# Side-chain requirements for a nanobody against a Halohasta disulfide reductase

The site examined on the TlpA family protein disulfide reductase from Halohasta posed a mixed chemical problem. A loop of mostly small residues offered little to grip beyond backbone, while the neighboring helices placed acidic and basic side chains close together. All structures and binding effects described here were computed rather than measured.

Target sequence: MNRRRLLAGLAGVGVVGGGWAASSGWAADDGAIDDTPTAEFTVETIDAPGSSAGTLTVPGNRPMLVDFVSVGCEVCSDSMPALTEFQETRRESLRFVSLSTDPVGFSVEQSSLREWWADHDGAWPLGVDSQLSVANRLDVSSVPTAVVIDSEGQIRGRTSGRKSIEKLDSLVEPVL

Starting nanobody: EVQLVESGGGLVQAGGSLRLSCVASGITISNSAMAWYRQPPGNERDWVATITREKTYYADSVKGRFTVSRDNAKNTLYLQMNSLEPEDTATYYCWDNKADIWGQGTLVTVSS

Predicted complex (target, then binder):
């Protein structure tokens, strides 16, 4: 035990360990106006319920909700019912992608991510961000976090922590 | 050995129906999430439908026309395809989420 890093080493949850609690990053709705890059980028997707392996352009030609999750994250699991219901009601006006921050291909098997997705009723594109490059690009430092990007690539909102339909409605209002 | 074998593909006129079967061996499908994918000629593979222990999910392009089901006693996954259209022409693949294995595919051709 190199140190326990004491507390984290003994009671830590999986790889939620960006060292941060699920809500430790920045507060939700810290401002709709954001100066982050507007360039398009791609994410890698995997075969899973609602998802085909390949690449997905963010944001493409419609507003997009980008959701960041981890299989070891209890708050992520607890938030999936709200996300699933929300996705069903908004899928025609808003694109969805969830990105795992798990180290897939190293300490987490892709099959574990796919099983987690199926177990929690995920049914939209699912990708991996194992190197955290997309999370870093979108200034995401904790899971679960959802980021809304308009069709021009501007970040219009963020929310961290447990999701509810009310939080998600507030999050996407600027791009509706 | 673990294996998925699709059958039931063929040529059908637009507006027609087909039922695809996927027989699993070497695994028990009763608690697996399983899916159908399809690959149209010259295009990438697309997700079609998923069945879990409790729910079914469908791509928008097939919702209302296709029904995924399974018969645990026969260890078989089904895809009932109704109101077929030419854009449904593809090789259809069965996939088991847990084992990450694919069948060999069965070709469906929908003539206009």

Residues are numbered sequentially along each chain, not by an antibody scheme. Each variant carried one nanobody edit and was compared with the working design, the best sequence up to that point.

## 1. Asn97→Gly

In CDR3, Asn97 lay against target Arg114 and hydrogen-bonded to it through both side chain and backbone. For predicted binding, Asn97→Gly was very harmful. No reliable complex emerged. Glycine probably sacrificed the side-chain interactions and loosened the loop.

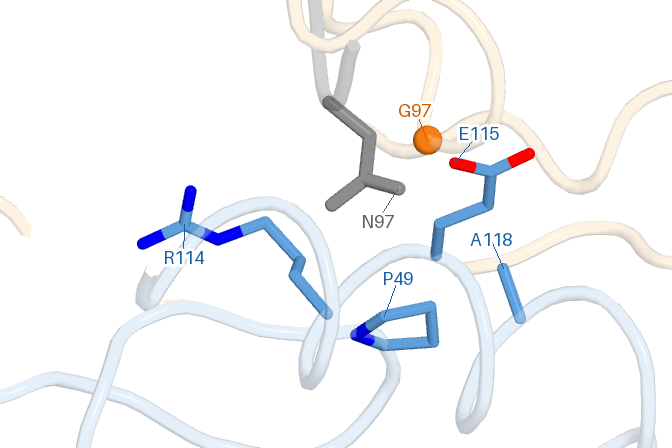
Asn97→Gly near target Arg114, with the old side chain in gray, the new residue in orange and target residues in blue. Each close-up shows one of several predicted models, with close polar atoms joined by dashes; the discussion ignores those that don't recur across predictions.

## 2. Tyr57→Arg

Tyr57 in CDR2 hydrogen-bonded to target Asp121 and touched target Ala123. The computed effect of Tyr57→Arg was favorable, and the edit was carried forward. Arginine kept the Ala123 contact, bonded to the Asp121 backbone and formed a salt bridge with target Glu88. A long, positive side chain apparently suited this acidic patch.

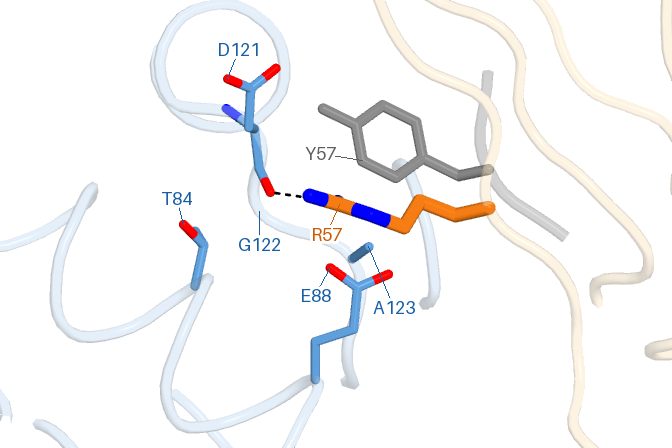
Tyr57→Arg with target Glu88, Asp121 and Ala123.

## 3. Lys98→Ile

Lys98 in CDR3 only grazed target Arg114 and Glu115. The Lys98→Ile variant's predicted affinity decreased sharply. Its placement was uncertain, and lysine's sparse contacts did not explain so large a loss.

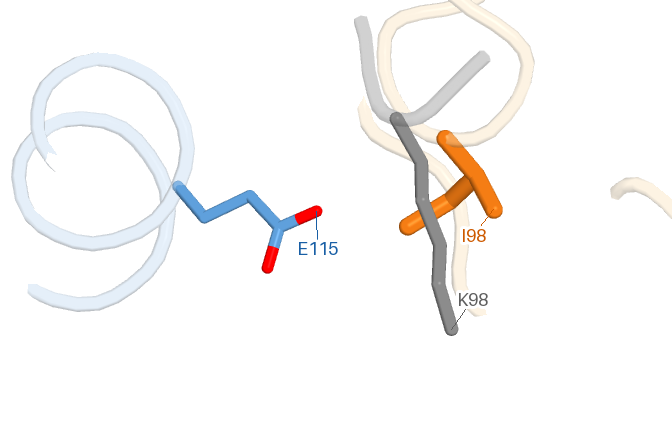
Lys98→Ile, superimposed on the earlier design's pose, near target Glu115.

## 4. Asp100→Glu

Asp100 in CDR3 rested against target Arg114 in a salt bridge. Versus the working design, Asp100→Glu was predicted to be a much weaker binder. It gave no dependable binding geometry. Because the charge was preserved, the extra methylene was the likely problem.

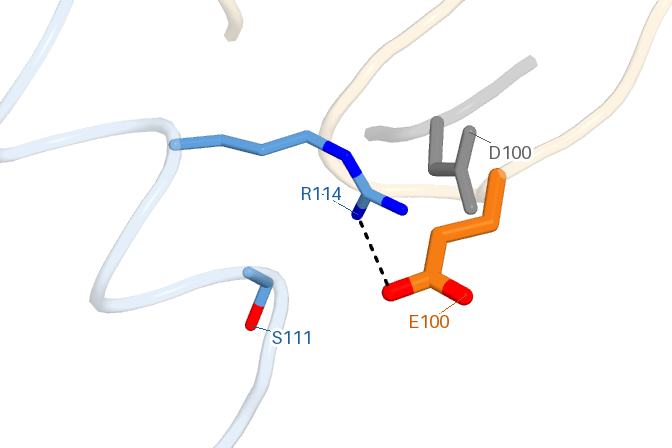
Asp100→Glu with target Ser111 and Arg114.

## 5. Asn97→Ser

Asn97 still held target Arg114 through packing and hydrogen bonds. For modelled binding, Asn97→Ser was severely detrimental. The new contacts could not be established, but serine, although polar, may have been too short to replace the amide.

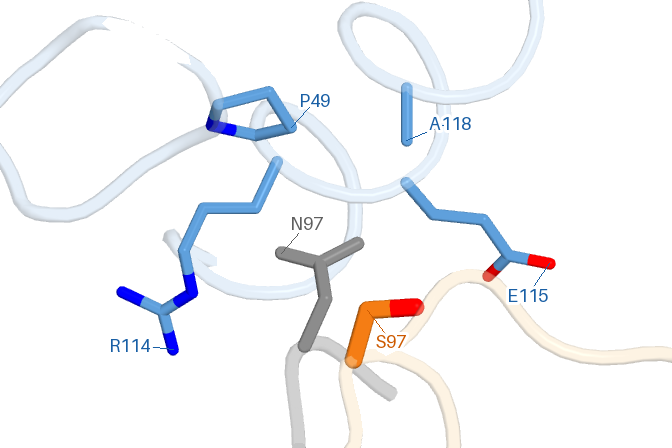
Asn97→Ser with target Pro49 and Arg114.

## 6. Arg57→Asp

Arg57 paired with target Glu88 and also contacted the target's Ala123 and Asp121 backbone. The predicted effect of Arg57→Asp was strongly unfavorable. No convincing bound arrangement was found. Charge reversal presumably replaced attraction to the acidic patch with repulsion.

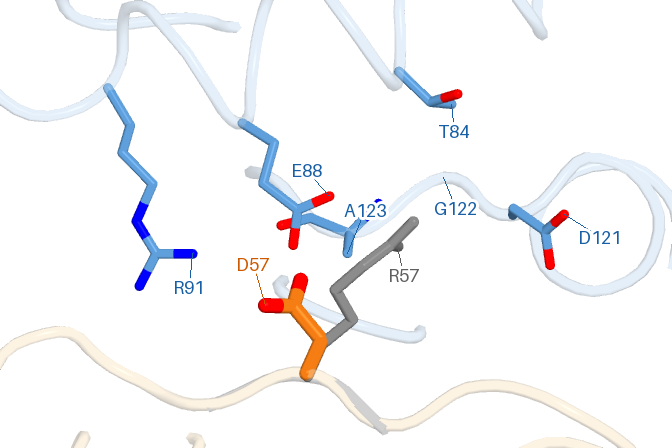
Arg57→Asp, overlaid on the earlier design's pose, with target Glu88, Asp121 and Ala123.

## 7. Tyr58→Thr

Tyr58 in CDR2 made only marginal contact with target Arg91. With Tyr58→Thr, predicted affinity increased, and this variant became the working design. The Thr58 backbone hydrogen-bonded to Arg91, and nanobody Trp95 gained contact with target Pro49. Removing the bulky ring may have let the strand settle closer.

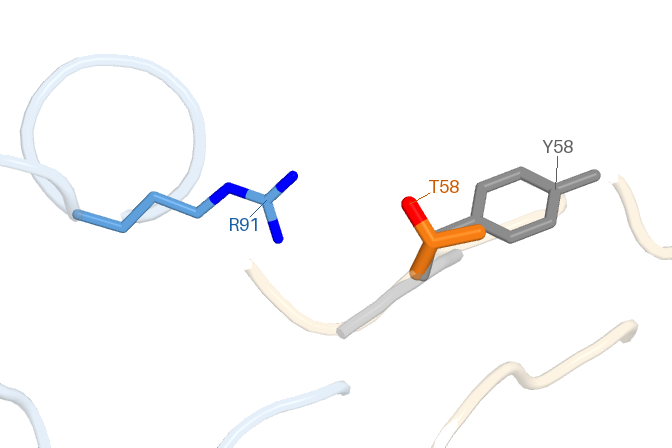
Tyr58→Thr beside target Arg91.

## 8. Ala33→Val

Ala33 in CDR1 lightly brushed target Pro49 and Ala118. Against the working design, Ala33→Val was expected to bind far more weakly. Valine scarcely reached target Glu115 and Ala118. Some contacts formed elsewhere, but nanobody Thr58 lost its bond to target Arg91, and nanobody Lys55 its packing against target Asp121. The added bulk probably shifted the interface.

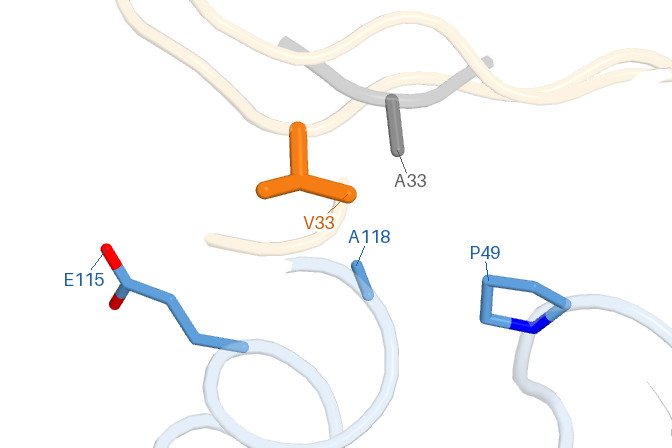
Ala33→Val with target Pro49, Glu115 and Ala118.

## 9. Asp100→Lys

Asp100 supplied the negative partner for target Arg114. For computed binding, Asp100→Lys was highly damaging. The variant could not be positioned reliably, plausibly because two positive charges faced each other where the salt bridge had been.

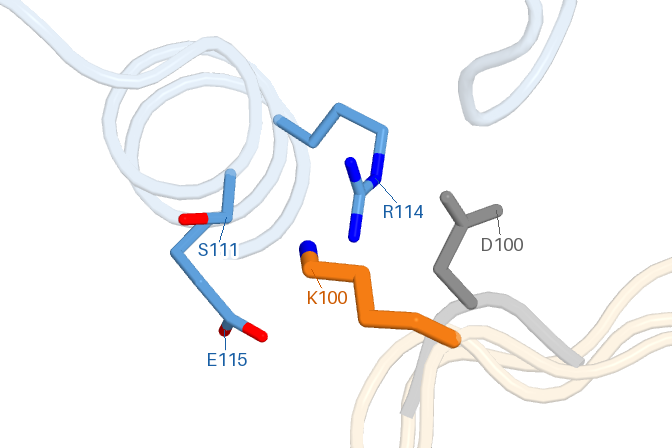
Asp100→Lys, placed on the earlier design's pose, with target Ser111, Arg114 and Glu115.

## 10. Arg57→Val

Arg57 now hydrogen-bonded to target Gln87, paired with target Glu88 and touched target Ala123, while lying near the like-charged target Arg91. The modelled effect of Arg57→Val was very unfavorable. Only the Ala123 contact survived, suggesting that arginine's polar interactions outweighed any repulsion.

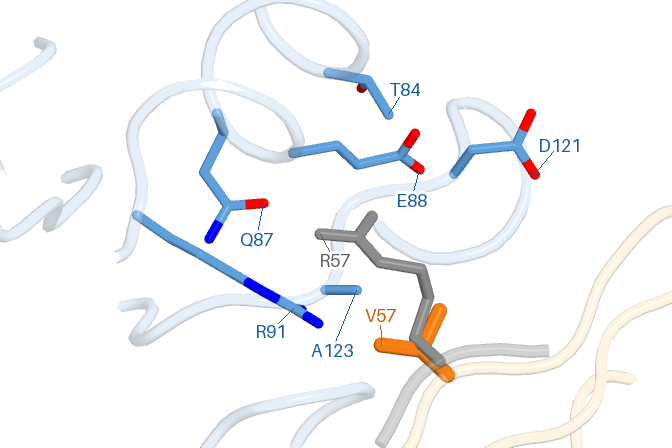
Arg57→Val with target Gln87, Glu88, Arg91 and Ala123.

## 11. Ala33→Trp

Ala33 remained just within reach of target Pro49 and Ala118. The Ala33→Trp variant's computed affinity fell steeply. No trustworthy complex was obtained. Together with the valine result, this implied little room at this position.

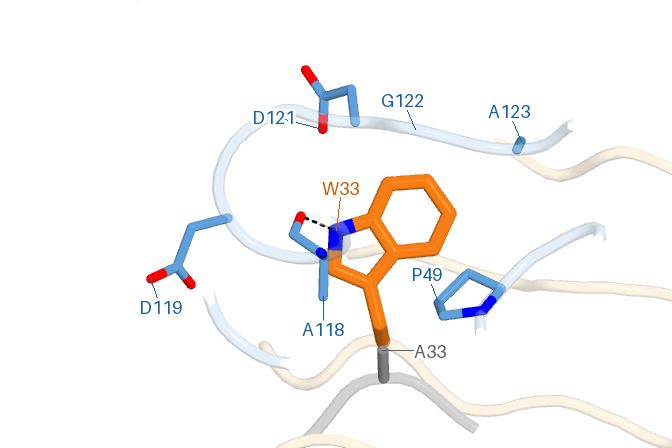
Ala33→Trp with target Pro49, Ala118 and Asp121.

## 12. Lys98→Ser

By this stage Lys98 lay against target Glu115. Relative to the working design, Lys98→Ser was predicted to be by far the weaker binder. Serine lost that contact and merely skimmed target Arg114. Lysine's reach or positive charge may have mattered, as neither serine nor isoleucine supplied them.

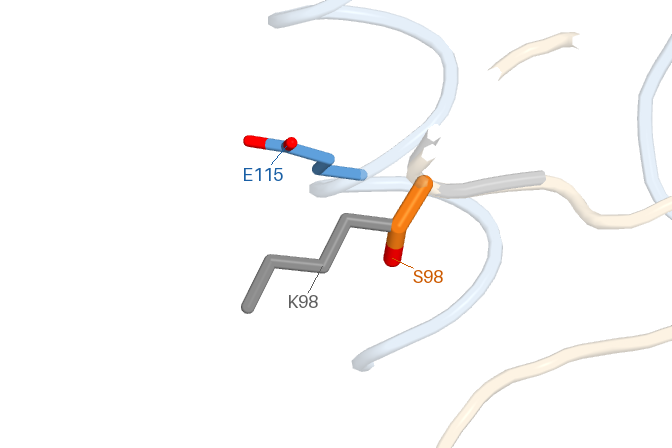
Lys98→Ser near target Glu115.

## 13. Thr52→Asn

Thr52 in CDR2 hydrogen-bonded to target Asp121. For predicted binding, Thr52→Asn was beneficial, and the edit was retained. Asparagine bonded instead to the backbone of target Ala118, while nanobody Arg53 gained a salt bridge with Asp121. The benefit probably came from this exchange of partners.

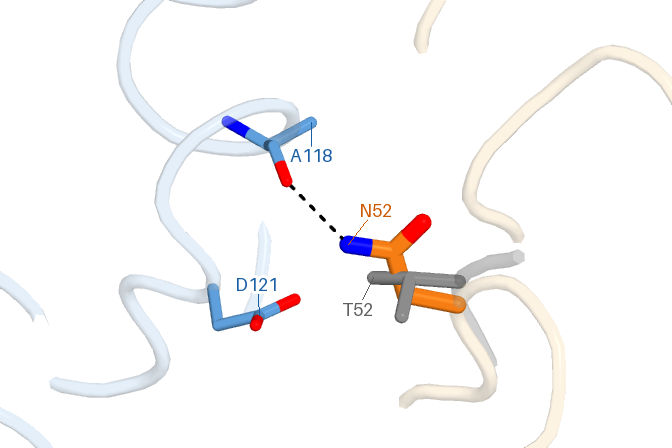
Thr52→Asn with target Ala118 and Asp121.

## 14. Asn52→Gln

Asn52 was hydrogen-bonded to the target backbone at Ala118. The computed effect of Asn52→Gln was unfavorable. Glutamine made only glancing contact with target Ala118 and Asp121, and nanobody Asn97 no longer rested on target Pro49. The longer side chain likely carried the amide out of bonding position.

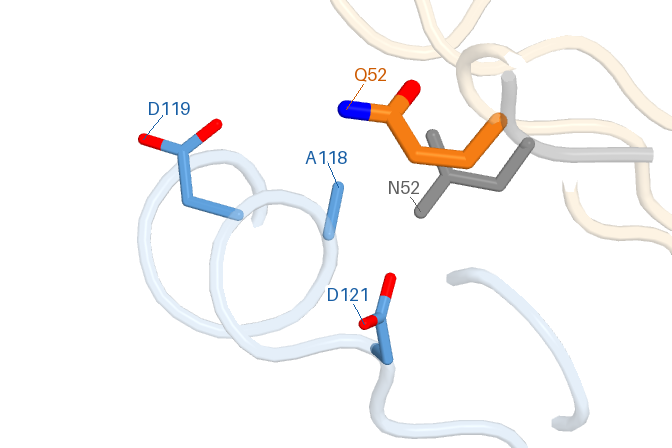
Asn52→Gln with target Ala118, Asp119 and Asp121.

## 15. Asn52→Leu

Asn52→Leu exchanged the amide that bonded to target Ala118 for a similarly shaped hydrocarbon. Predicted affinity decreased greatly. Leucine packed against target Ala118 and Asp119 without the hydrogen bond. Despite new framework contacts, losses elsewhere included the salt bridge from nanobody Arg53 to target Asp121. Shape alone appeared insufficient here.

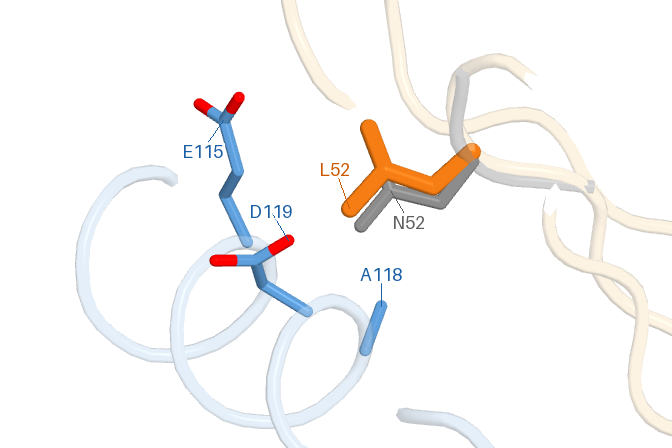
Asn52→Leu, with the earlier nanobody superimposed on the new pose, near target Glu115, Ala118 and Asp119.

## 16. Thr58→Ser

Thr58 engaged target Arg91 through its own backbone. Versus the working design, Thr58→Ser was predicted to bind about equally well, and threonine was kept. Serine made the same hydrogen bond, so the methyl group seemed dispensable.

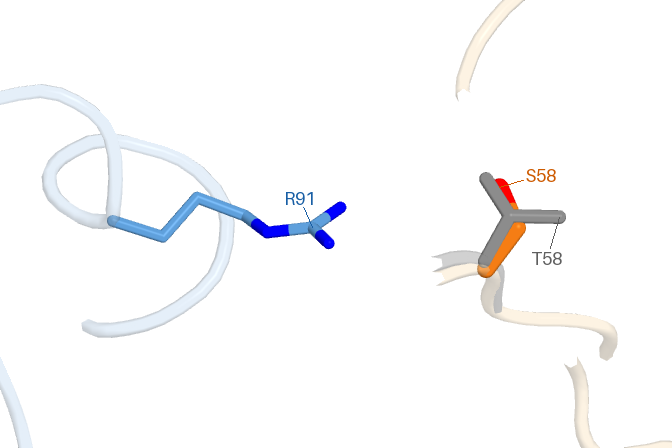
Thr58→Ser beside target Arg91.

## Final design and target preferences

The best design was Thr52→Asn/Tyr57→Arg/Tyr58→Thr, with all three edits in CDR2. It was predicted to bind far better than the starting nanobody, and its interface was modelled with confidence.

Final nanobody: EVQLVESGGGLVQAGGSLRLSCVASGITISNSAMAWYRQPPGNERDWVATINREKTRTADSVKGRFTVSRDNAKNTLYLQMNSLEPEDTATYYCWDNKADIWGQGTLVTVSS

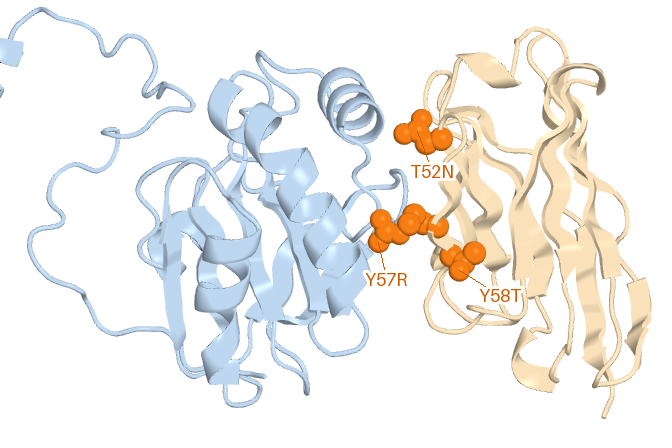
The final complex, with the target in pale blue, the nanobody in pale orange and side chains that differ from the start as orange spheres.

The target loop from Asp47 to Ser52 was held by nanobody Tyr37, Trp47, Thr50, Trp95 and Trp102, with nanobody Arg45 forming a salt bridge to Asp47. Nanobody Arg53 and Lys55 paired with target Asp121, and nanobody Asp60 and Lys63 with target Arg91 and Glu92, respectively. These positions were never edited, so their importance was inferred from contacts alone.

In CDR3, the predictions favored keeping the amide of Asn97 and the short acid of Asp100 against target Arg114, with Lys98 beside target Glu115. In CDR2, they favored a short amide at 52 to bond with the target backbone, a long cationic side chain at 57 facing target Gln87 and Glu88, and a small residue, threonine or serine, at 58. They disfavored added bulk at 33, charge reversal at 57 or 100, aliphatic replacements at 52, 57 or 98, shorter side chains at 97 or 98, and even one extra methylene at 52 or 100.